# Designing a nanobody against 2-phosphosulfolactate phosphatase

The target is 2-phosphosulfolactate phosphatase from Subtercola.

Target sequence: MITPAPLAAQTNYQVRFGRGIDALQSVGAYADVVIWVDALPEPSGTDDLHEATGRRSANRGHDSHAHGWSELVGVPIIHADLTNRSAAAKWMLEKQVEAGDRVSVAVVAASDGVEDTLAAGSVIDALAALGIDFSSPEAAVVCASFTALKRAVGHLFSASIAGRALIAAHGEAGAQIVSDASGIDSQNSVVA

Starting nanobody sequence: EVQLVESGGGVVQPGGSLRLSCAASGFTIDGEFMYWYRQAAGIERELIAYIVRGDVTAYVDSVKGRFTISRDNSENTMYLQMNSLRAEDTGLYYCARSLIRRTWLALRGEGIDHWGQGTLVTVSS

All structures and binding outcomes described here are predicted by computation, and none has been measured in an experiment.

## CDR3 and the target's loops

The first variant carries W104Q in the binder's CDR3 (residues are numbered sequentially along each chain), and the predicted effect is negative. Binder Trp104 rests against target Gln96 and Arg102, whereas the glutamine variant has no reliably modelled binding position. The smaller amide probably cannot replace the broad surface of the indole ring. The starting sequence remains the best design so far.

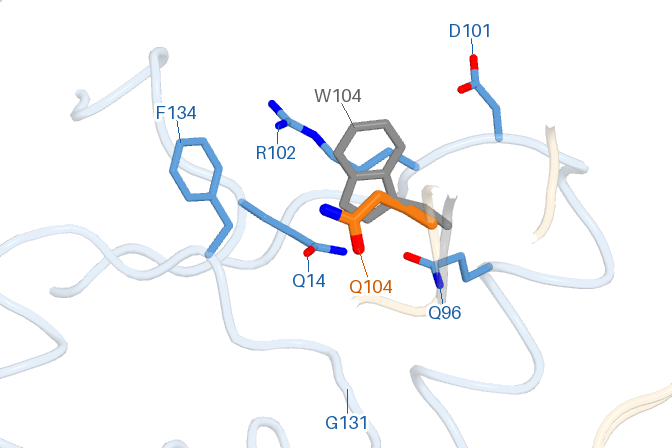
W104Q is shown near target Gln96, Asp101 and Arg102, with the old side chain in gray, the new one in orange and target residues in blue. Throughout, dashed lines are the polar contacts of just the one model drawn; the text goes by what most predictions agree on, which may be fewer bonds.

The pair F33I/R102N, in CDR1 and CDR3, is predicted to be harmful. Binder Phe33 lies against target Leu130 and Gly131, while binder Arg102 forms a salt bridge with target Asp133 and touches target Phe134. The variant cannot be placed with confidence, and either change could be responsible. Neither is kept.

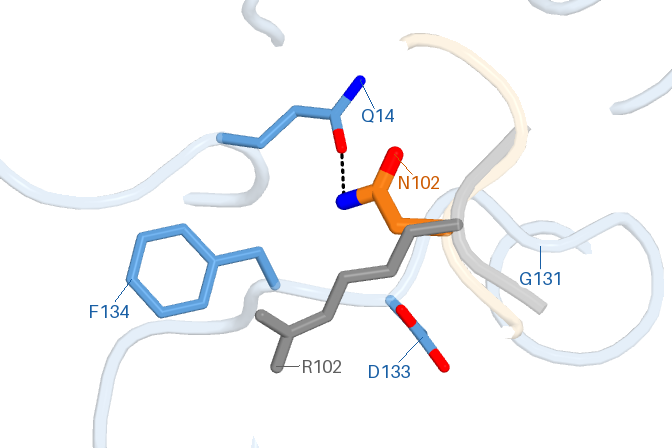
R102N is shown with target Gly131, Asp133 and Phe134.

R101K, in CDR3, is predicted to be harmless but to bring no gain. Arginine and lysine both only graze target Gly131 and Asp133, so exchanging one long, positive side chain for another presumably alters little. The binder keeps Arg101.

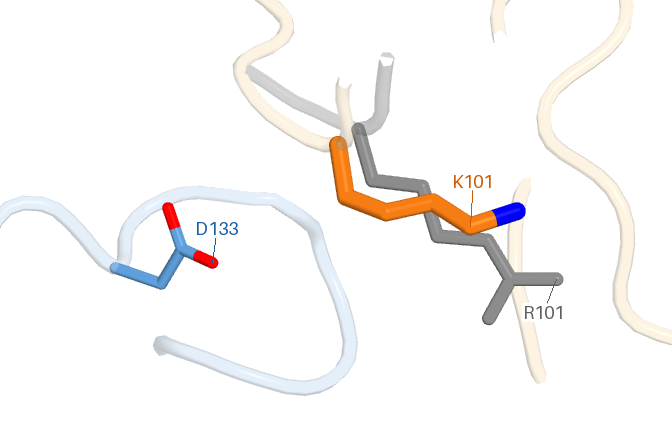
R101K appears beside target Asp133.

Made alone, R102N is predicted to destabilize the complex. Asparagine is neutral and short, so it cannot reproduce the salt bridge to target Asp133 and may not reach target Phe134, although its actual placement is uncertain. This change is harmful without F33I, which leaves the effect of that earlier partner unknown. It is discarded.

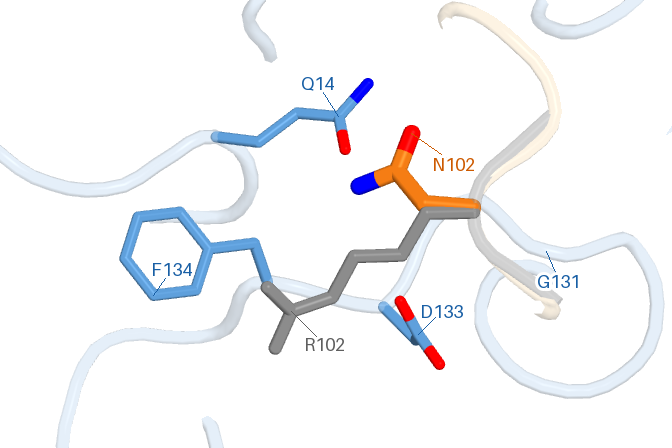
R102N is drawn among target Gln14, Gly131, Asp133 and Phe134.

For W104K, the predicted effect is negative, and tryptophan stays. No dependable arrangement of the complex emerges. Lysine gives up the ring that covers target Gln96 and Arg102, and it would bring a positive charge near that arginine. Both could count against it.

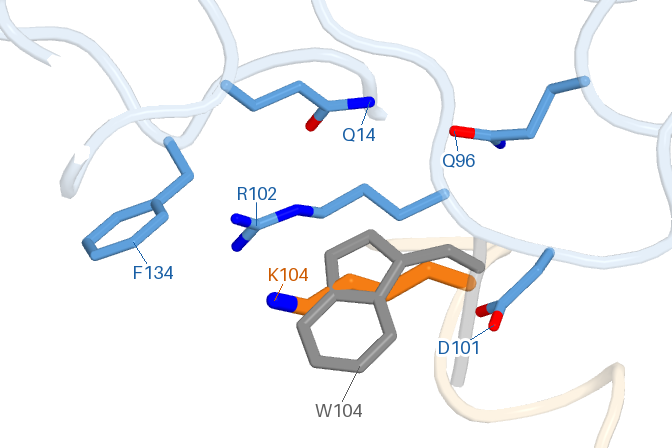
W104K, superimposed on the earlier design's pose, is shown with target Gln96, Asp101 and Arg102.

## CDR2 and the target's helices

The CDR2 change Y59R is predicted to be harmful and is set aside. Binder Tyr59 only brushes target Val97, and the arginine variant has no trustworthy pose, so the contacts do not explain the result. The tyrosine may help support the nanobody's own structure.

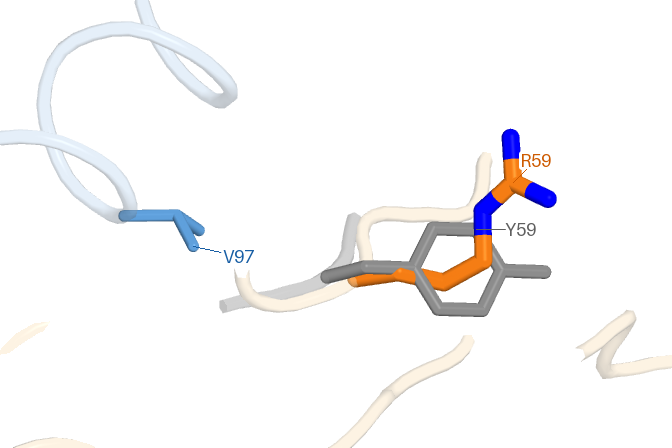
Y59R is shown next to target Val97.

Together, V56W/R108N are predicted to destabilize the complex. In CDR2, binder Val56 fits against target Lys90 and Leu130, both in helices. In CDR3, binder Arg108 forms a salt bridge with target Asp101. Tryptophan may crowd the first site, and asparagine removes the charge from the second, but the new contacts are uncertain and the effects cannot be separated. Both changes are dropped.

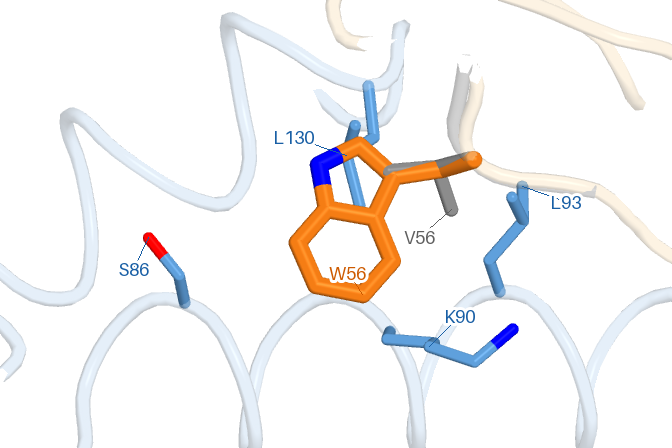
V56W, overlaid on the earlier design's pose, appears with target Ser86, Lys90, Leu93 and Leu130.

The variant V56Y/T57Y has a negative predicted effect and is not retained. Binder Thr57 makes a hydrogen bond to target Lys90 through its backbone, which tyrosine could in principle also do. Yet the variant settles into no clear position. Adjacent aromatic rings may be too bulky where Val56 meets target Lys90 and Leu130, or they may reshape the loop.

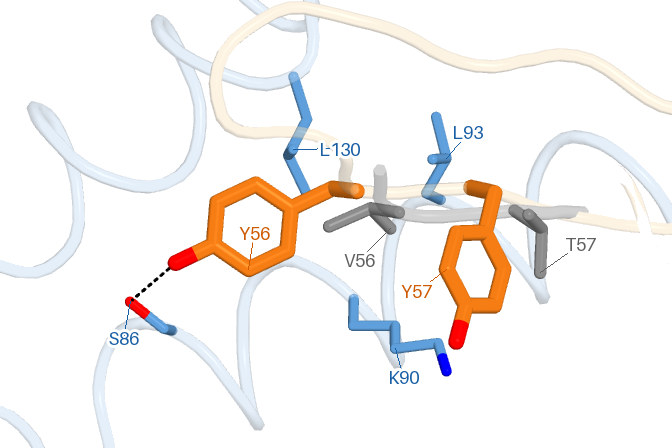
V56Y/T57Y is shown with target Ser86, Lys90, Leu93 and Leu130.

R53E, also in CDR2, is predicted to be helpful. Glutamate rests on target Ala129 just as arginine does, so the contacts offer no direct explanation. A shorter side chain or a reversed charge may suit the surroundings better. This variant becomes the best design so far, and Glu53 is carried forward.

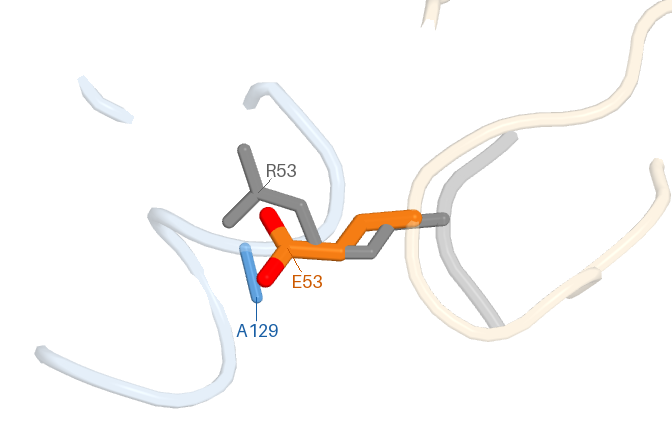
R53E is drawn beside target Ala129.

On that background, A58W in CDR2 is predicted to be very harmful. The methyl group of binder Ala58 sits against target Leu93, and with tryptophan the binder can no longer be placed reliably. An indole is probably too large for the space beside this helix, however well its hydrophobic character matches leucine. Alanine is retained.

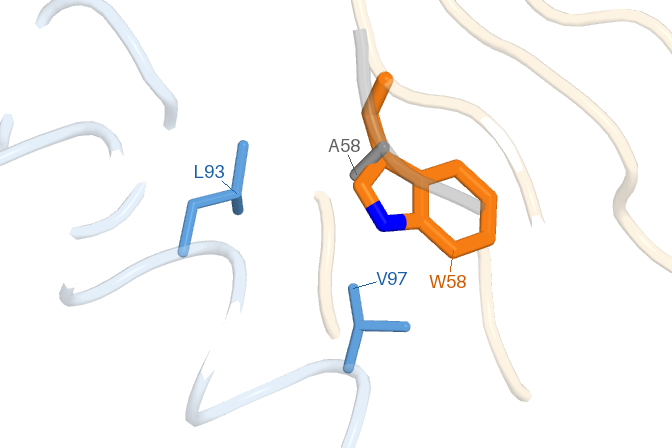
A58W is shown with target Leu93 and Val97.

## Around target Leu130 and Gly131

The predicted effect of F33N, in CDR1, is strongly negative. The ring of binder Phe33 covers target Leu130 and Gly131, where a helix gives way to a loop. The asparagine variant yields no convincing pose, plausibly because a small polar group is a poor cover for this nonpolar patch. The change is rejected.

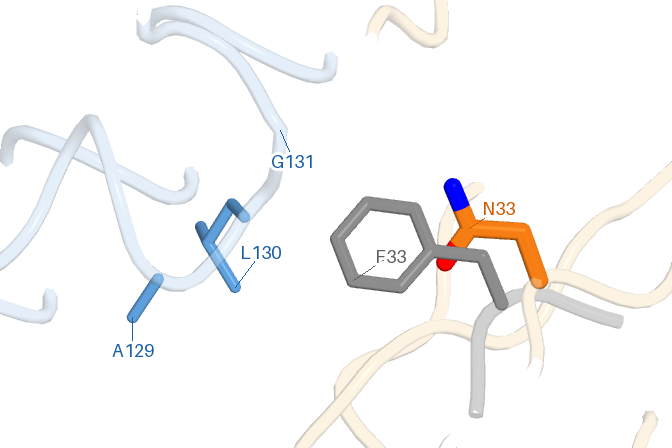
F33N appears with target Ala129, Leu130 and Gly131.

V56I is predicted to destabilize the complex greatly, so valine stays. Isoleucine is just one carbon larger than the valine that meets target Lys90 and Leu130, yet the binding geometry becomes uncertain. A tight limit on size would account for this, and would also fit the paired variants that put tryptophan or tyrosine here.

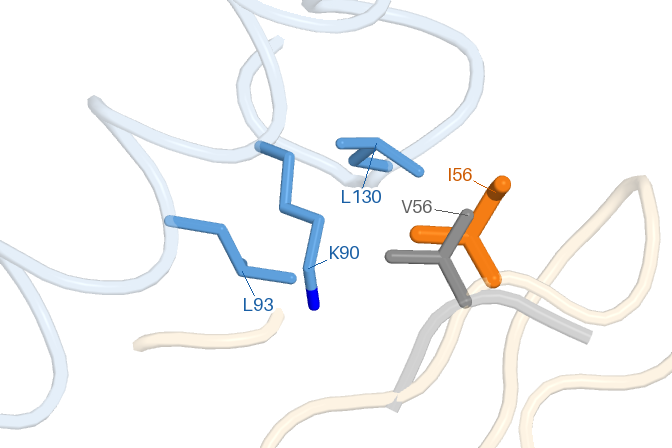
V56I is drawn with target Lys90, Leu93 and Leu130.

Combining CDR2 and CDR3 changes in Y59L/R101Y has a large negative predicted effect. In the best design so far, binder Tyr59 skims target Val97, and binder Arg101 lightly touches target Ala129, Gly131, Ile132 and Asp133. Such faint contacts do not explain the loss, and the variant gives no reliable new ones. The ring at 59 or the positive charge at 101 may matter, which would agree with Y59R and R101K. Neither change is adopted.

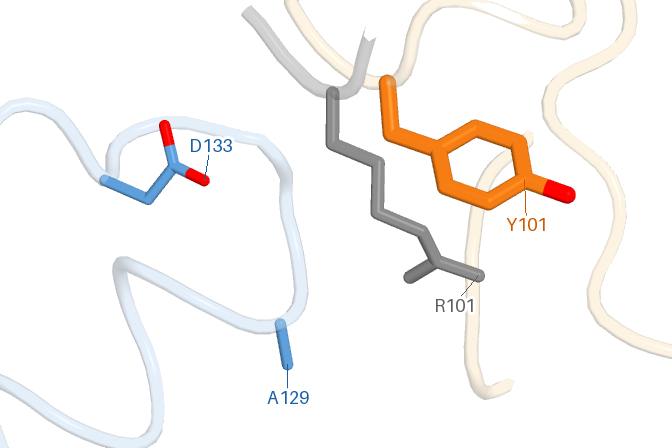
R101Y is shown near target Ala129 and Asp133.

## The CDR3 charges and the CDR1 and CDR2 surface

W104D is predicted to stabilize the complex greatly. Tryptophan lies against target Gln96 and Arg102. Aspartate lets go of the glutamine, but stays against the arginine and forms a salt bridge with it. Charge pairing is the likely advantage: neutral glutamine and positive lysine also remove the ring, but cannot offer this in return.

The neighbouring contacts shift too. Binder Thr103 gains packing against target Gly131 and a hydrogen bond to its backbone, while binder Leu107 loses contact with target Val97. Binder Arg102 loses its salt bridge to target Asp133 and comes close to the like charge of target Arg102. The gains apparently outweigh these costs, and Asp104 joins Glu53 in the best design so far.

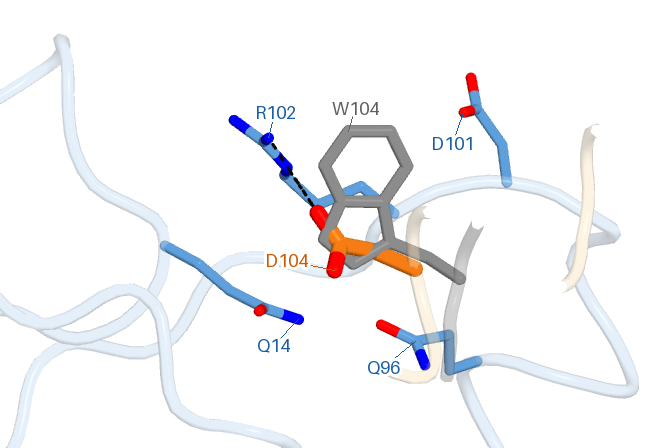
W104D is shown with target Gln14, Gln96, Asp101 and Arg102.

F33Q is predicted to be harmful. Where phenylalanine covers target Leu130 and Gly131, glutamine makes only glancing contact with the glycine. As with asparagine, a polar amide seems unable to replace the ring's hydrophobic packing. The binder keeps Phe33.

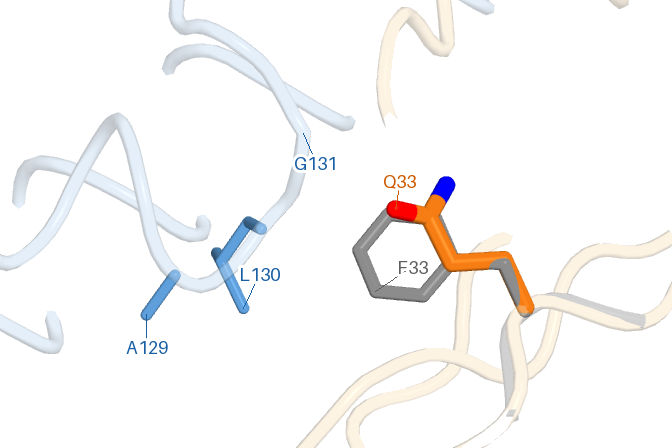
F33Q is drawn beside target Ala129, Leu130 and Gly131.

For E32I/A58V, in CDR1 and CDR2, the predicted effect is positive. Binder position 32 has no consistent contact with the target as either glutamate or isoleucine. Binder Val58 keeps alanine's contact with target Leu93 and also reaches Val97, one helical turn along, which suggests that it fills a space too small for tryptophan.

Elsewhere, binder Arg101 now rests on target Asp133, binder Asp61 is no longer close to the like charge of target Glu98, and binder Leu107 leaves target Gly100. Valine offers the more visible explanation, but neither change is tested alone, so the credit belongs to the pair. Both are carried forward.

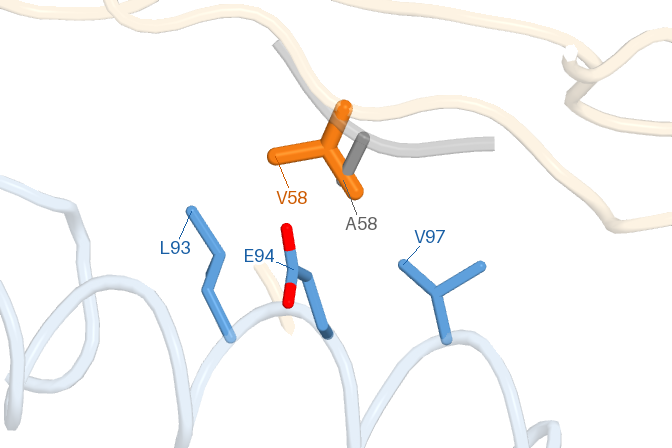
A58V appears with target Leu93, Glu94 and Val97.

The reversion D104W has a strongly negative predicted effect. Tryptophan again lies against target Gln96 and Arg102, but the salt bridge is gone, as is the backbone-to-backbone hydrogen bond between binder Thr103 and target Gly131. Binder Arg101 trades its contact with target Asp133 for hydrogen bonds to the backbone of target Ala128 and Ala129, binder Val58 reaches target Glu94, and the Arg102 side chains of the two proteins move apart. These apparent gains do not compensate, which supports the value of a negative charge here. Asp104 stays.

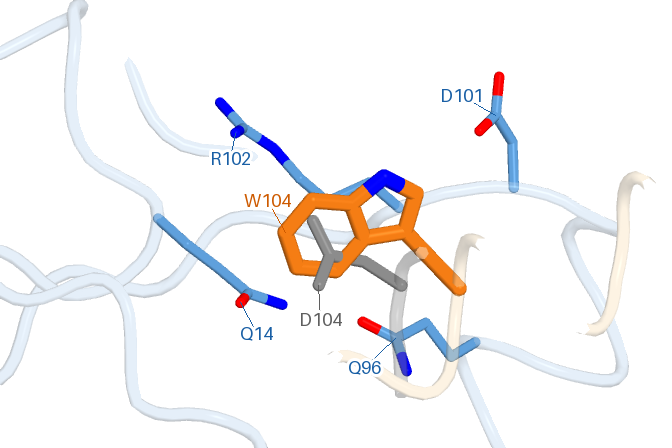
D104W is shown among target Gln14, Gln96, Asp101 and Arg102.

E53L/R102S, in CDR2 and CDR3, is predicted to be very harmful. Leucine touches target Ala129 as glutamate does. Binder Ser102 forms a hydrogen bond to target Asp133 and removes the like charge near target Arg102, but gives up the packing on target Phe134. Binder Val58 gains contact with target Glu94 and binder Leu107 with target Gly100, while binder Arg101 loses its packing on target Asp133. The cost may come from uncovering Phe134, from removing the charge at binder position 53, or from both. The pair is not kept.

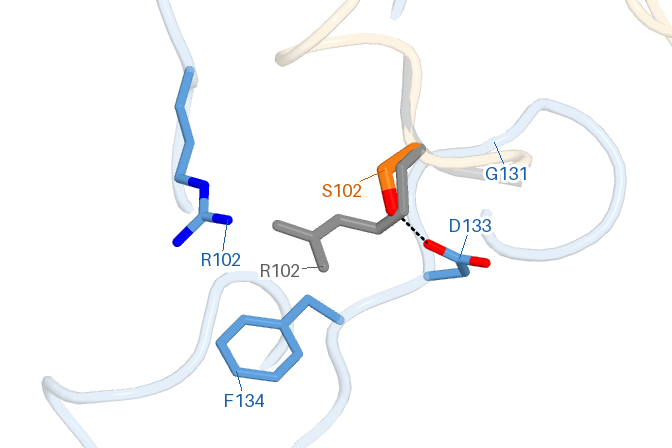
R102S is drawn with target Arg102, Gly131, Asp133 and Phe134.

## The whole interface

The best design overall carries E32I/R53E/A58V/W104D. It is predicted to bind far better than the starting nanobody, and its interface is modelled with confidence.

Final sequence: EVQLVESGGGVVQPGGSLRLSCAASGFTIDGIFMYWYRQAAGIERELIAYIVEGDVTVYVDSVKGRFTISRDNSENTMYLQMNSLRAEDTGLYYCARSLIRRTDLALRGEGIDHWGQGTLVTVSS

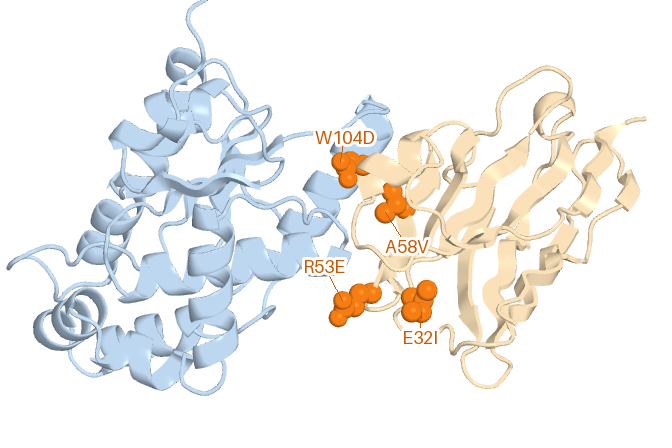
The final complex is shown with the target in pale blue, the binder in pale orange and the side chains changed by E32I/R53E/A58V/W104D as orange spheres.

Against the target's helices, the predictions favor hydrophobic side chains of closely matched size. Binder Phe33, Val52 and Val56 gather around target Leu130, while binder Tyr50, Val58 and the framework residue Val60 cover the patch formed by target Leu93 and Val97. Of these, positions 50, 52 and 60 are untested. The preferred choices are an aromatic ring at 33, valine at 56, and valine at 58 in company with Ile32. At nearby position 53, glutamate is favored over arginine for reasons the contacts do not reveal.

Against the target's loops, the predictions favor well-placed charges and hydrogen bonds, above all an aspartate at binder position 104 to pair with target Arg102. They also favor keeping binder Arg102 against target Phe134, while position 101 accepts arginine or lysine. In the final model, binder Thr103 forms hydrogen bonds with target Gln96 and Gly131, binder Leu107 lies on target Gln96, Val97 and Asp101, and binder Arg108 pairs with that aspartate, although none of these binder residues is changed on its own.

The predictions argue against polar amides at binder position 33, anything larger than valine at 56, tryptophan at 58, replacing Tyr59, short polar side chains at 102, and neutral or positive side chains in place of Asp104.